The target is a response regulator transcription factor from Burkholderiales, possibly a single domain of it.

Target sequence: MPPAYRIAVVESDDLMRQLIVQWLAEAGHTVTVAQPGTLAGLQVDLVIANVSSPRSAAPLVRRLKALQHVPLIVLSARLGRGQGTSAPLIGQLGAAAVLPKPFTHGELMQAVETAMG

Starting nanobody, numbered sequentially along the chain: QVQLVESGGGLVQAGGSLRLSCAASGRTSSIYIMGWFRQAPGKEREIVGAIFWITGSTYYADSVRGRVTISRDYAQNTVYLQMNSLKPEDTAVYYCAAISGGEVGPFKSPESYNYWGQGTQVTVSS

Predicted structure:
């Protein structure tokens, strides 16, 4: 059986959030809908968070520092598919992956598997 | 915040069919998963199946696979359980349940559901 993870999802767009949550729950994961300000109190194995731009990422980075050793997948509309991973963004955030919007069910599942190693 | 009302239960002959409905009302925009559970006398409540509200994906327990179908009317916030080829062992109280809000636990576990209907009796006679 594939492992089940505890995953926090930070996404303000209602439809995108519902899709992500339902896809992860269908895969057997436990999902908590969170805000950047509530991340520090959670016990999760992975954070998946929308970042609208690299410059607006600072509040997320601060909250993630309280979650030592929890990998991060960044969802971003600012990156094209030919730019699915950016070393400066990964380095700035400590992200395990960057997933450009729009993305498919399979792309999300692959990102989770990659981040969890 | 979310109210669930089941209907459609009753007495049916073995081999027959029955359709249950579950109407959801209240803050339905936060529903992630709707589930059907059943509980026979002296047994634990068990999942019959579930539907993922936005994606429409369905899950069916092995004991009912091939005999039930879950569908939804998204505009009416209603979920249906169509049961065919009914057997006496399907006799139980059937419950509609929902996972709504900020935490979505394992969908096969009744403990993950935070809203429940009152239940509707299904009795399958031989």
């Amino acid at each position: 059986m594939p492992p089940a993870y505890r995953i926090a999802v930070v996404e303000s767009d209602d439809l995108m959030r519902q899709l992500i949550v339902q896809w992860l729950a269908e895969a057997g994961h436990t999902v908590t809908v969170a805000q950047p300000g509530t991340l520090a109190g959670l016990q999760v194995d992975l954070v998946i968070a929308n970042v609208s731009s690299p410059r607006s990422a600072a509040p997320l980075v601060r909250r993630l520092k309280a979650l030592q050793h929890v990998p991060l997948i960044v969802l971003s509309a600012r990156l094209g598919r030919g730019q699915g991973t950016s070393a400066p963004l990964i380095g700035q955030l400590g992200a395990a992956a960057v997933l450009p919007k729009p993305f498919t069910h399979g792309e999300l599942m692959q990102a989770v598997e990659t981040a969890m190693g | 915040q979310v109210q669930l009302v089941e209907s459609g239960g009753g007495l049916v002959q073995a081999g027959g069919s029955l359709r249950l409905s579950c109407a959801a009302s209240g803050r339905t925009s936060s529903i992630y998963i709707m589930g059907w559970f059943r509980q026979a006398p002296g047994k634990e409540r068990e999942i019959v199946g579930a539907i993922f509200w936005i994606t429409g994906s369905t899950y069916y327990a092995d004991s009912v696979r091939g005999r039930v179908t879950i569908s939804r009317d998204y505009a009416q916030n209603t979920v249906y359980l169509q049961m065919n080829s009914l057997k006496p062992e399907d006799t139980a109280v059937y419950y509609c349940a929902a996972i709504s809000g900020g935490e979505v636990g394992p969908f096969k576990s009744p403990e993950s559901y935070n809203y429940w209907g009152q239940g509707t009796q299904v009795t399958v006679s031989s």

All structures and binding effects here were computed, and only experiments could confirm them.

When introduced into this binder in round one, V to L at position 104 and F to Y at position 107, both in CDR3, greatly impaired predicted binding. V104 had rested against target V21 and formed a backbone hydrogen bond with target V31, while F107 only grazed target A25 and E26. The variant could not be placed reliably, and neither swap could be blamed alone. The starting sequence remained the working design.

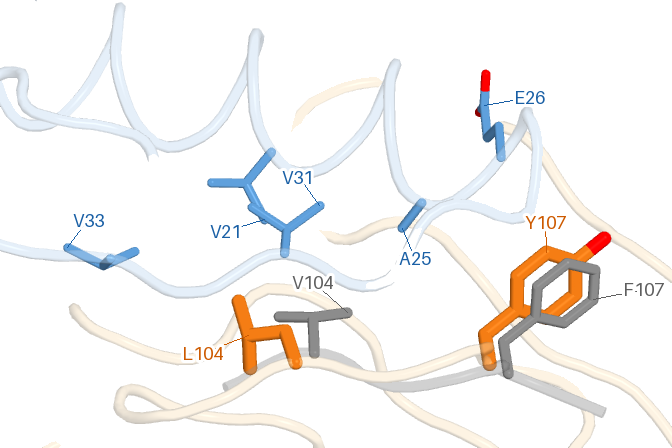
V to L at position 104 and F to Y at position 107 near target V21, A25, E26 and V31, with old side chains gray, new ones orange and target residues blue. The close-ups each come from a single predicted structure, whose polar contacts are dashed; the discussion ignores those that don't recur across predictions.

For Y to L at position 32 in CDR1 with F to N at position 52 in CDR2, the computed effect was strongly unfavorable. Y32 had covered target Q18, V21 and Q22, and F52 had lain against target A25 and E26. No convincing binding mode remained, perhaps because two broad contacts with the target helix were disturbed together.

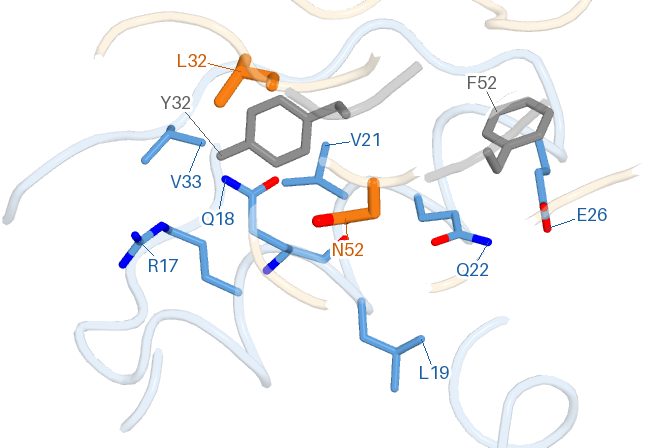
Y to L at position 32 and F to N at position 52, near target Q18, V21, Q22 and E26.

Modeling suggested that, upon swapping V to Q at position 104 alone, the binder lost much of its affinity. Its placement again became uncertain. Valine is compact, nonpolar and comfortable in an extended backbone, so it probably suited both target V21 and the pairing with target V31 better than a long, polar glutamine.

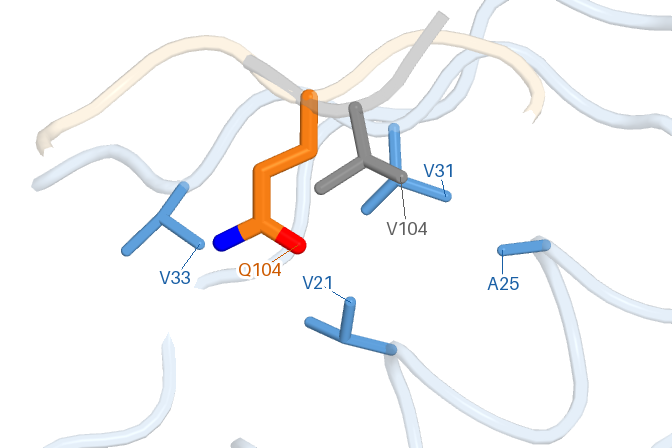
V to Q at position 104, near target V21 and V31.

Introducing T to Y at position 55 in CDR2 was predicted to lower binding sharply. The tyrosine lay against target L19 and Q22, and binder E103 reached target T30. However, positions 53 and 55 lost their backbone hydrogen bonds to target Q22, and binder Y32 and I54 stopped packing against it. The bulky ring seemed to disrupt the loop's grip on that glutamine.

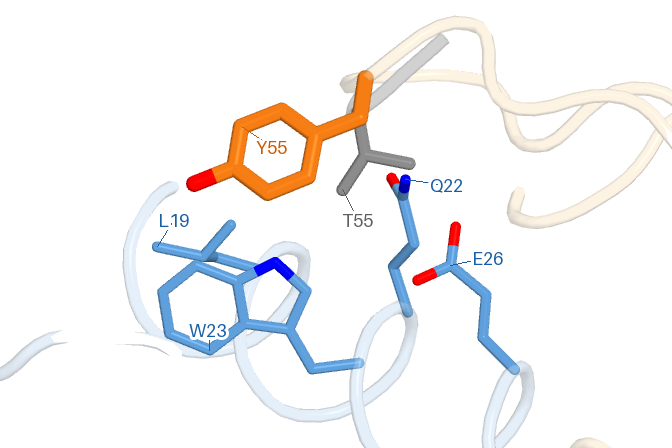
T to Y at position 55, near target L19 and Q22.

In the next round, I to L at position 31 in CDR1 likely disfavored complex formation. Both side chains merely brushed target Q18 and Q22, and binder T55 even gained a hydrogen bond to target E26. The contacts did not explain the decline.

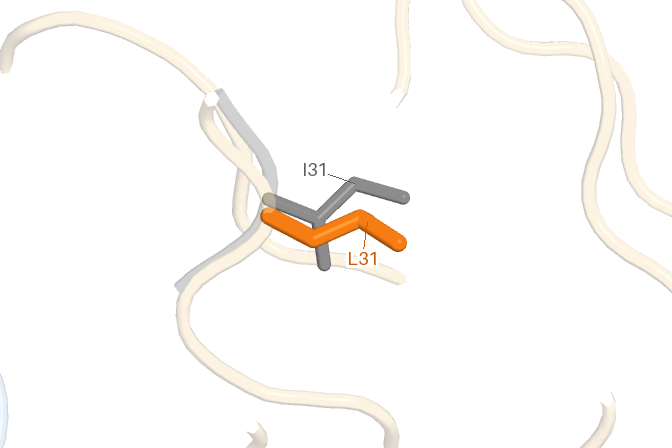
I to L at position 31, with no target residue close enough to draw.

Once I to L at position 54 and G to S at position 105 were made, the modeled interaction was undermined. Position 54 shifted from target Q18 and Q22 toward D14, L15 and Q18. The new serine touched target A25 and hydrogen-bonded to the backbone of target H29. Despite further gains, including a bond from binder Y32 to target R17, binder S29 lost its bond to target Q18, while Y32 and W53 let go of target Q22. The new contacts apparently did not compensate, and the starting design stood.

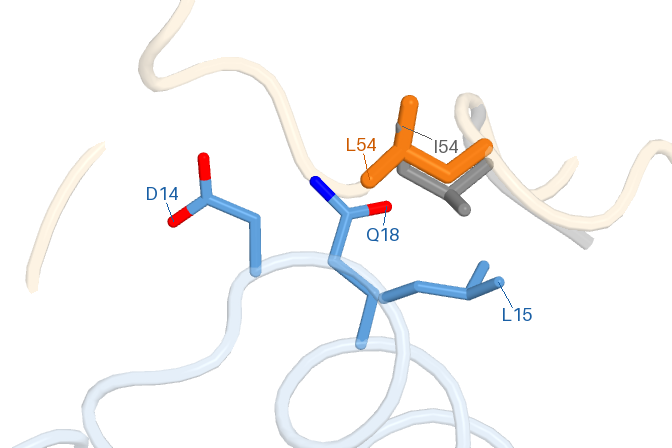
I to L at position 54 near target D14, L15 and Q18, with the old binder overlaid on the new pose.

Introduced together, I to P at position 31 and F to W at position 107 improved predicted binding. Tryptophan packed against target A25 and hydrogen-bonded to its backbone, something phenylalanine, lacking a ring NH, could not do. Proline remained at the fringe, while the backbone bond to target Q18 passed from binder S29 to S30. The tryptophan offered the more visible explanation, but proline might also have helped by stiffening CDR1. Both entered the working design.

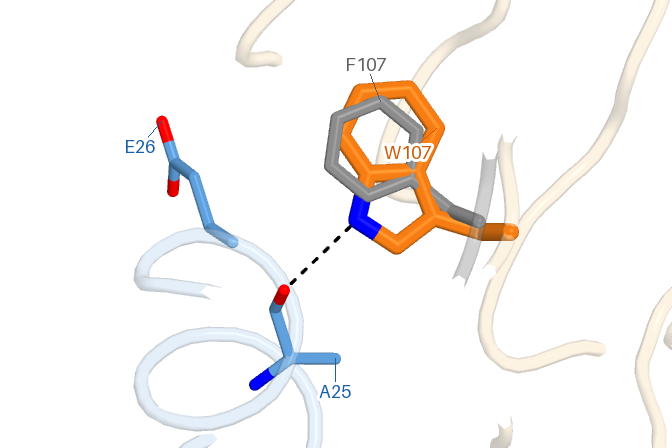
F to W at position 107, near target A25 and E26.

The computed effect of F to L at position 52 with V to I at position 104 was heavily unfavorable. F52 had been touching target Q22, A25 and E26, and V104 target V21 and V31, but the variant found no dependable fit. Even isoleucine's extra carbon might have crowded the site, although the leucine could equally have been responsible.

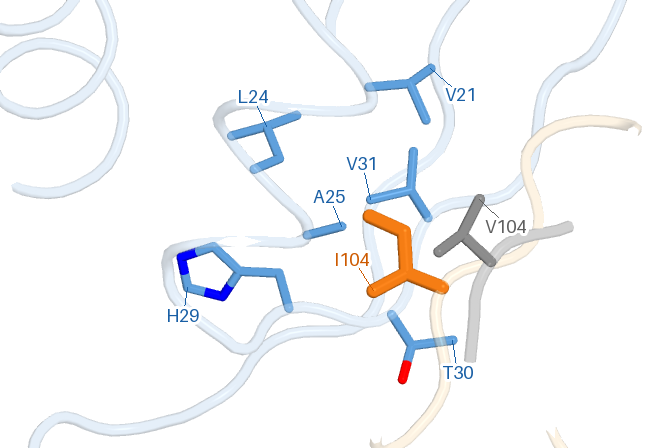
V to I at position 104 near target V21, A25 and V31, with the variant overlaid on the earlier design's pose.

Modeling suggested that, upon swapping S to D at position 57 in CDR2, the binder roughly retained its affinity. Serine had hydrogen-bonded to target E26, whereas aspartate bonded to target Q22 and brought a negative charge close to the negative E26. Binder Y32 and T55 gained hydrogen bonds, but Y32, F52 and W53 each gave up a contact. Gains and losses seemed to cancel, and serine was kept.

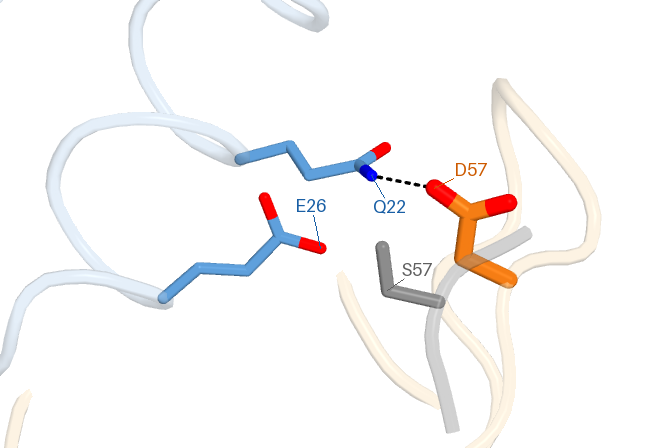
S to D at position 57, near target Q22 and E26.

Introducing S to N at position 30 and I to H at position 54 was expected to lower binding. Histidine kept isoleucine's packing and backbone bond with target Q22. Asparagine, however, made no lasting contact where serine had bonded to target Q18, and binder W53 lost its bond to target Q22. Those missing bonds plausibly explained the decline, and neither swap was kept.

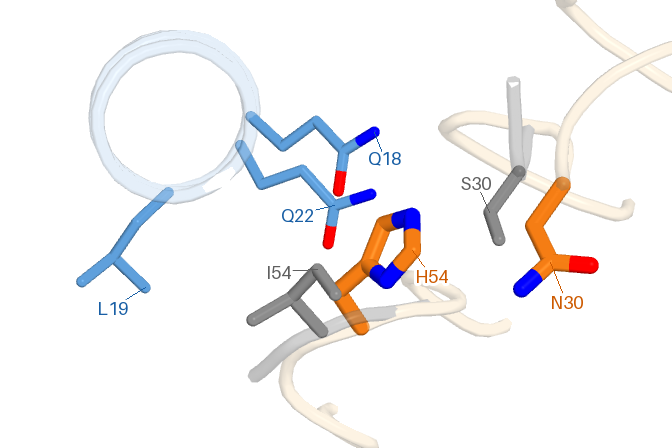
S to N at position 30 and I to H at position 54, near target Q18 and Q22.

The single swap G to M at position 102 in CDR3 likely favored complex formation. The backbone hydrogen bond to target V33 persisted, while binder E103 gained a hydrogen bond to target T32 and binder P106 settled against target T30. Methionine added no contact of its own, so replacing a flexible glycine may have steadied the loop along the target strand. It joined the working design.

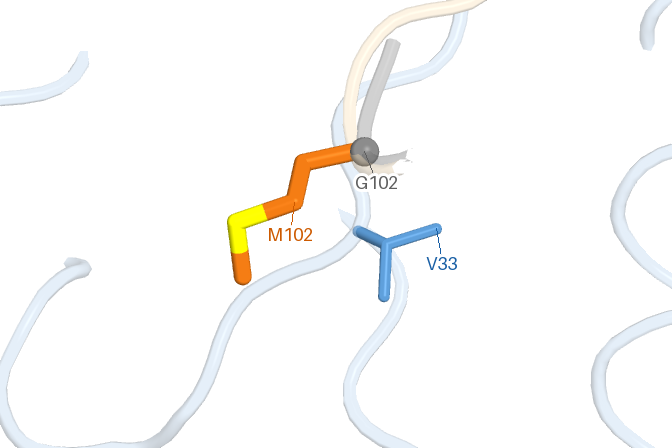
G to M at position 102, near target V33.

Once F to M at position 52 and T to V at position 55 were made, the predicted interaction was strengthened. Methionine kept the packing against target Q22 and E26 but left A25. Valine, similar to threonine in shape but with a methyl for the hydroxyl, preserved the backbone bond to target Q22 and the contact with target W23, and added packing against Q22. A snugger nonpolar fit was plausible, though the two contributions could not be separated. Both were carried forward.

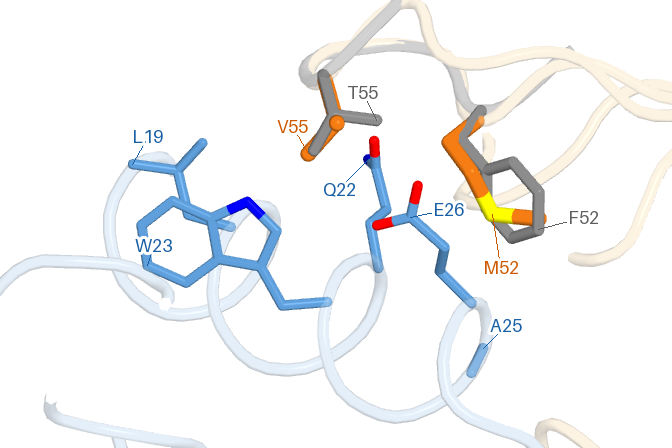
F to M at position 52 and T to V at position 55, near target Q22, W23 and E26.

When placed in this binder, I to W at position 33 in CDR1 and V to S at position 55 severely impaired predicted binding. I33 had only skimmed target A25, while V55 had nestled against target Q22 and W23. No trustworthy complex emerged. Tryptophan might have been too bulky, or serine too small and polar to replace that packing.

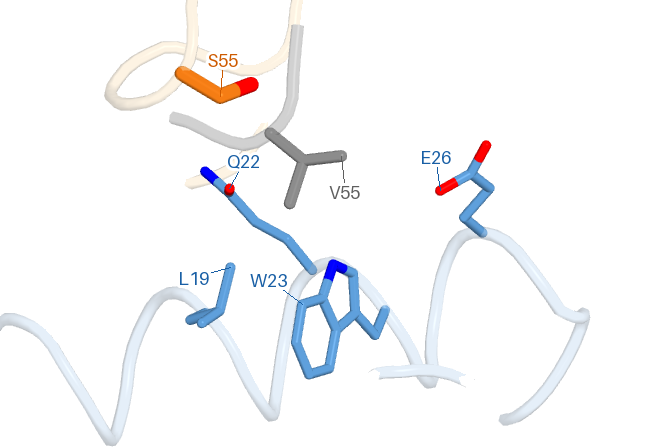
V to S at position 55, near target Q22 and W23.

For Y to S at position 32 with G to T at position 105, the computed effect was markedly unfavorable. Y32 had by then been hydrogen-bonding to target R17 and Q22 while covering Q18, V21 and Q22, whereas G105 hardly met target T30. The binder's position became unclear. Serine could not span the tyrosine's surface, though losing glycine's flexibility might also have hurt.

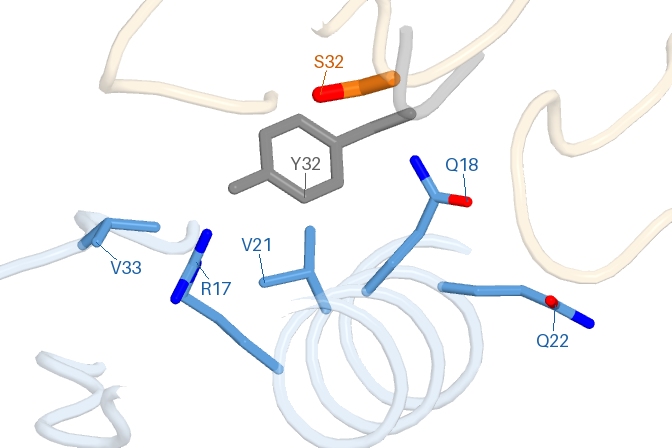
Y to S at position 32, near target R17, Q18, V21 and Q22.

Modeling suggested that, upon swapping P to V at position 106, the binder lost a great deal of affinity. Proline had rested on target T30, and the variant had no well-defined placement. Since valine is also small and nonpolar, proline's constraint on the CDR3 backbone was probably what mattered.

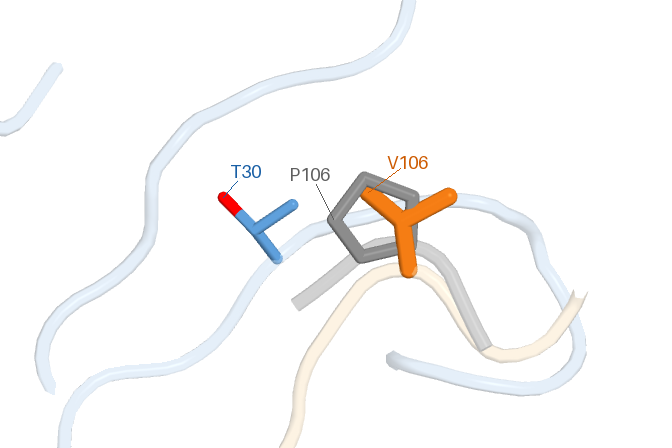
P to V at position 106 near target T30, with the variant overlaid on the earlier design's pose.

Introducing P to H at position 31 and W to H at position 107 was predicted to lower binding substantially. Position 31 stayed peripheral, but H107 kept neither the packing nor the hydrogen bond with target A25, perhaps because its smaller ring fell short. Binder P106 left target T30, and the bond to target Q18 returned from binder S30 to S29. Both swaps were dropped.

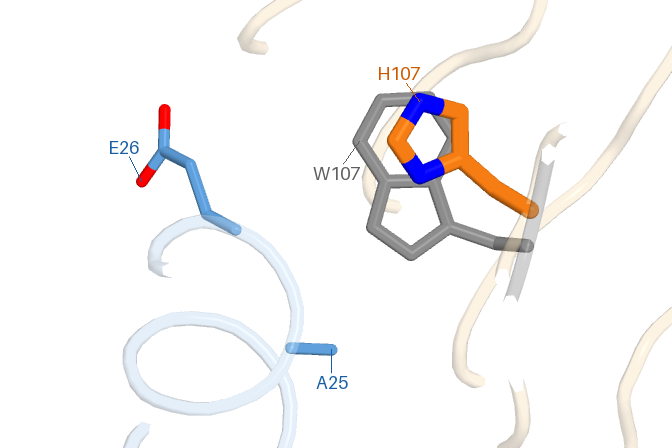
W to H at position 107, near target A25 and E26.

The best design overall carried P31, M52, V55, M102 and W107, and its predicted binding was far better than that of the start, with a confidently modeled interface.

Final sequence: QVQLVESGGGLVQAGGSLRLSCAASGRTSSPYIMGWFRQAPGKEREIVGAIMWIVGSTYYADSVRGRVTISRDYAQNTVYLQMNSLKPEDTAVYYCAAISGMEVGPWKSPESYNYWGQGTQVTVSS

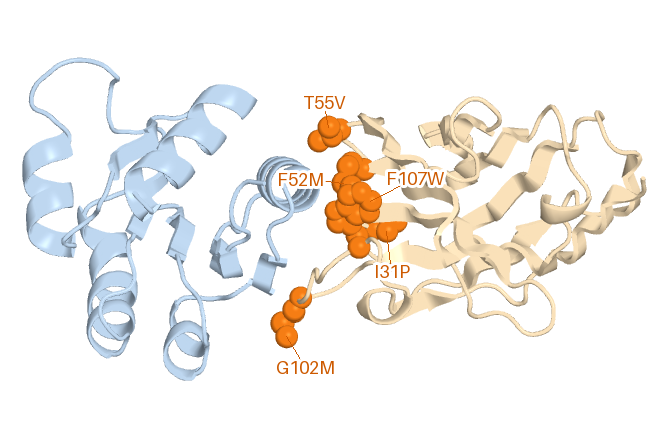
The final complex, with the target pale blue, the binder pale orange and side chains that differ from the start as orange spheres.

On the target helix, the predictions favored a binder that surrounded Q22 with backbone hydrogen bonds from positions 32, 53, 54 and 55. They favored a broad tyrosine at binder position 32, compact nonpolar residues at 54 and 55, and methionine at 52 alongside V55. Binder S30 bonded to target Q18 and S57 to target E26, although aspartate was tolerated at 57.

Along the target strand, they favored backbone pairing from binder positions 102 and 104 to target V33 and V31, with methionine over glycine at 102, valine at 104 and proline at 106. Binder E103 supplied a bond to target T32, and a large ring with a hydrogen-bond donor at 107, adopted together with P31, suited target A25.

The clearest things to avoid, by these predictions, were glutamine at binder position 104, tyrosine at 55, leucine in place of isoleucine at 31 and valine at 106. Paired swaps also cautioned, less conclusively, against shrinking Y32 or W107 or enlarging V104.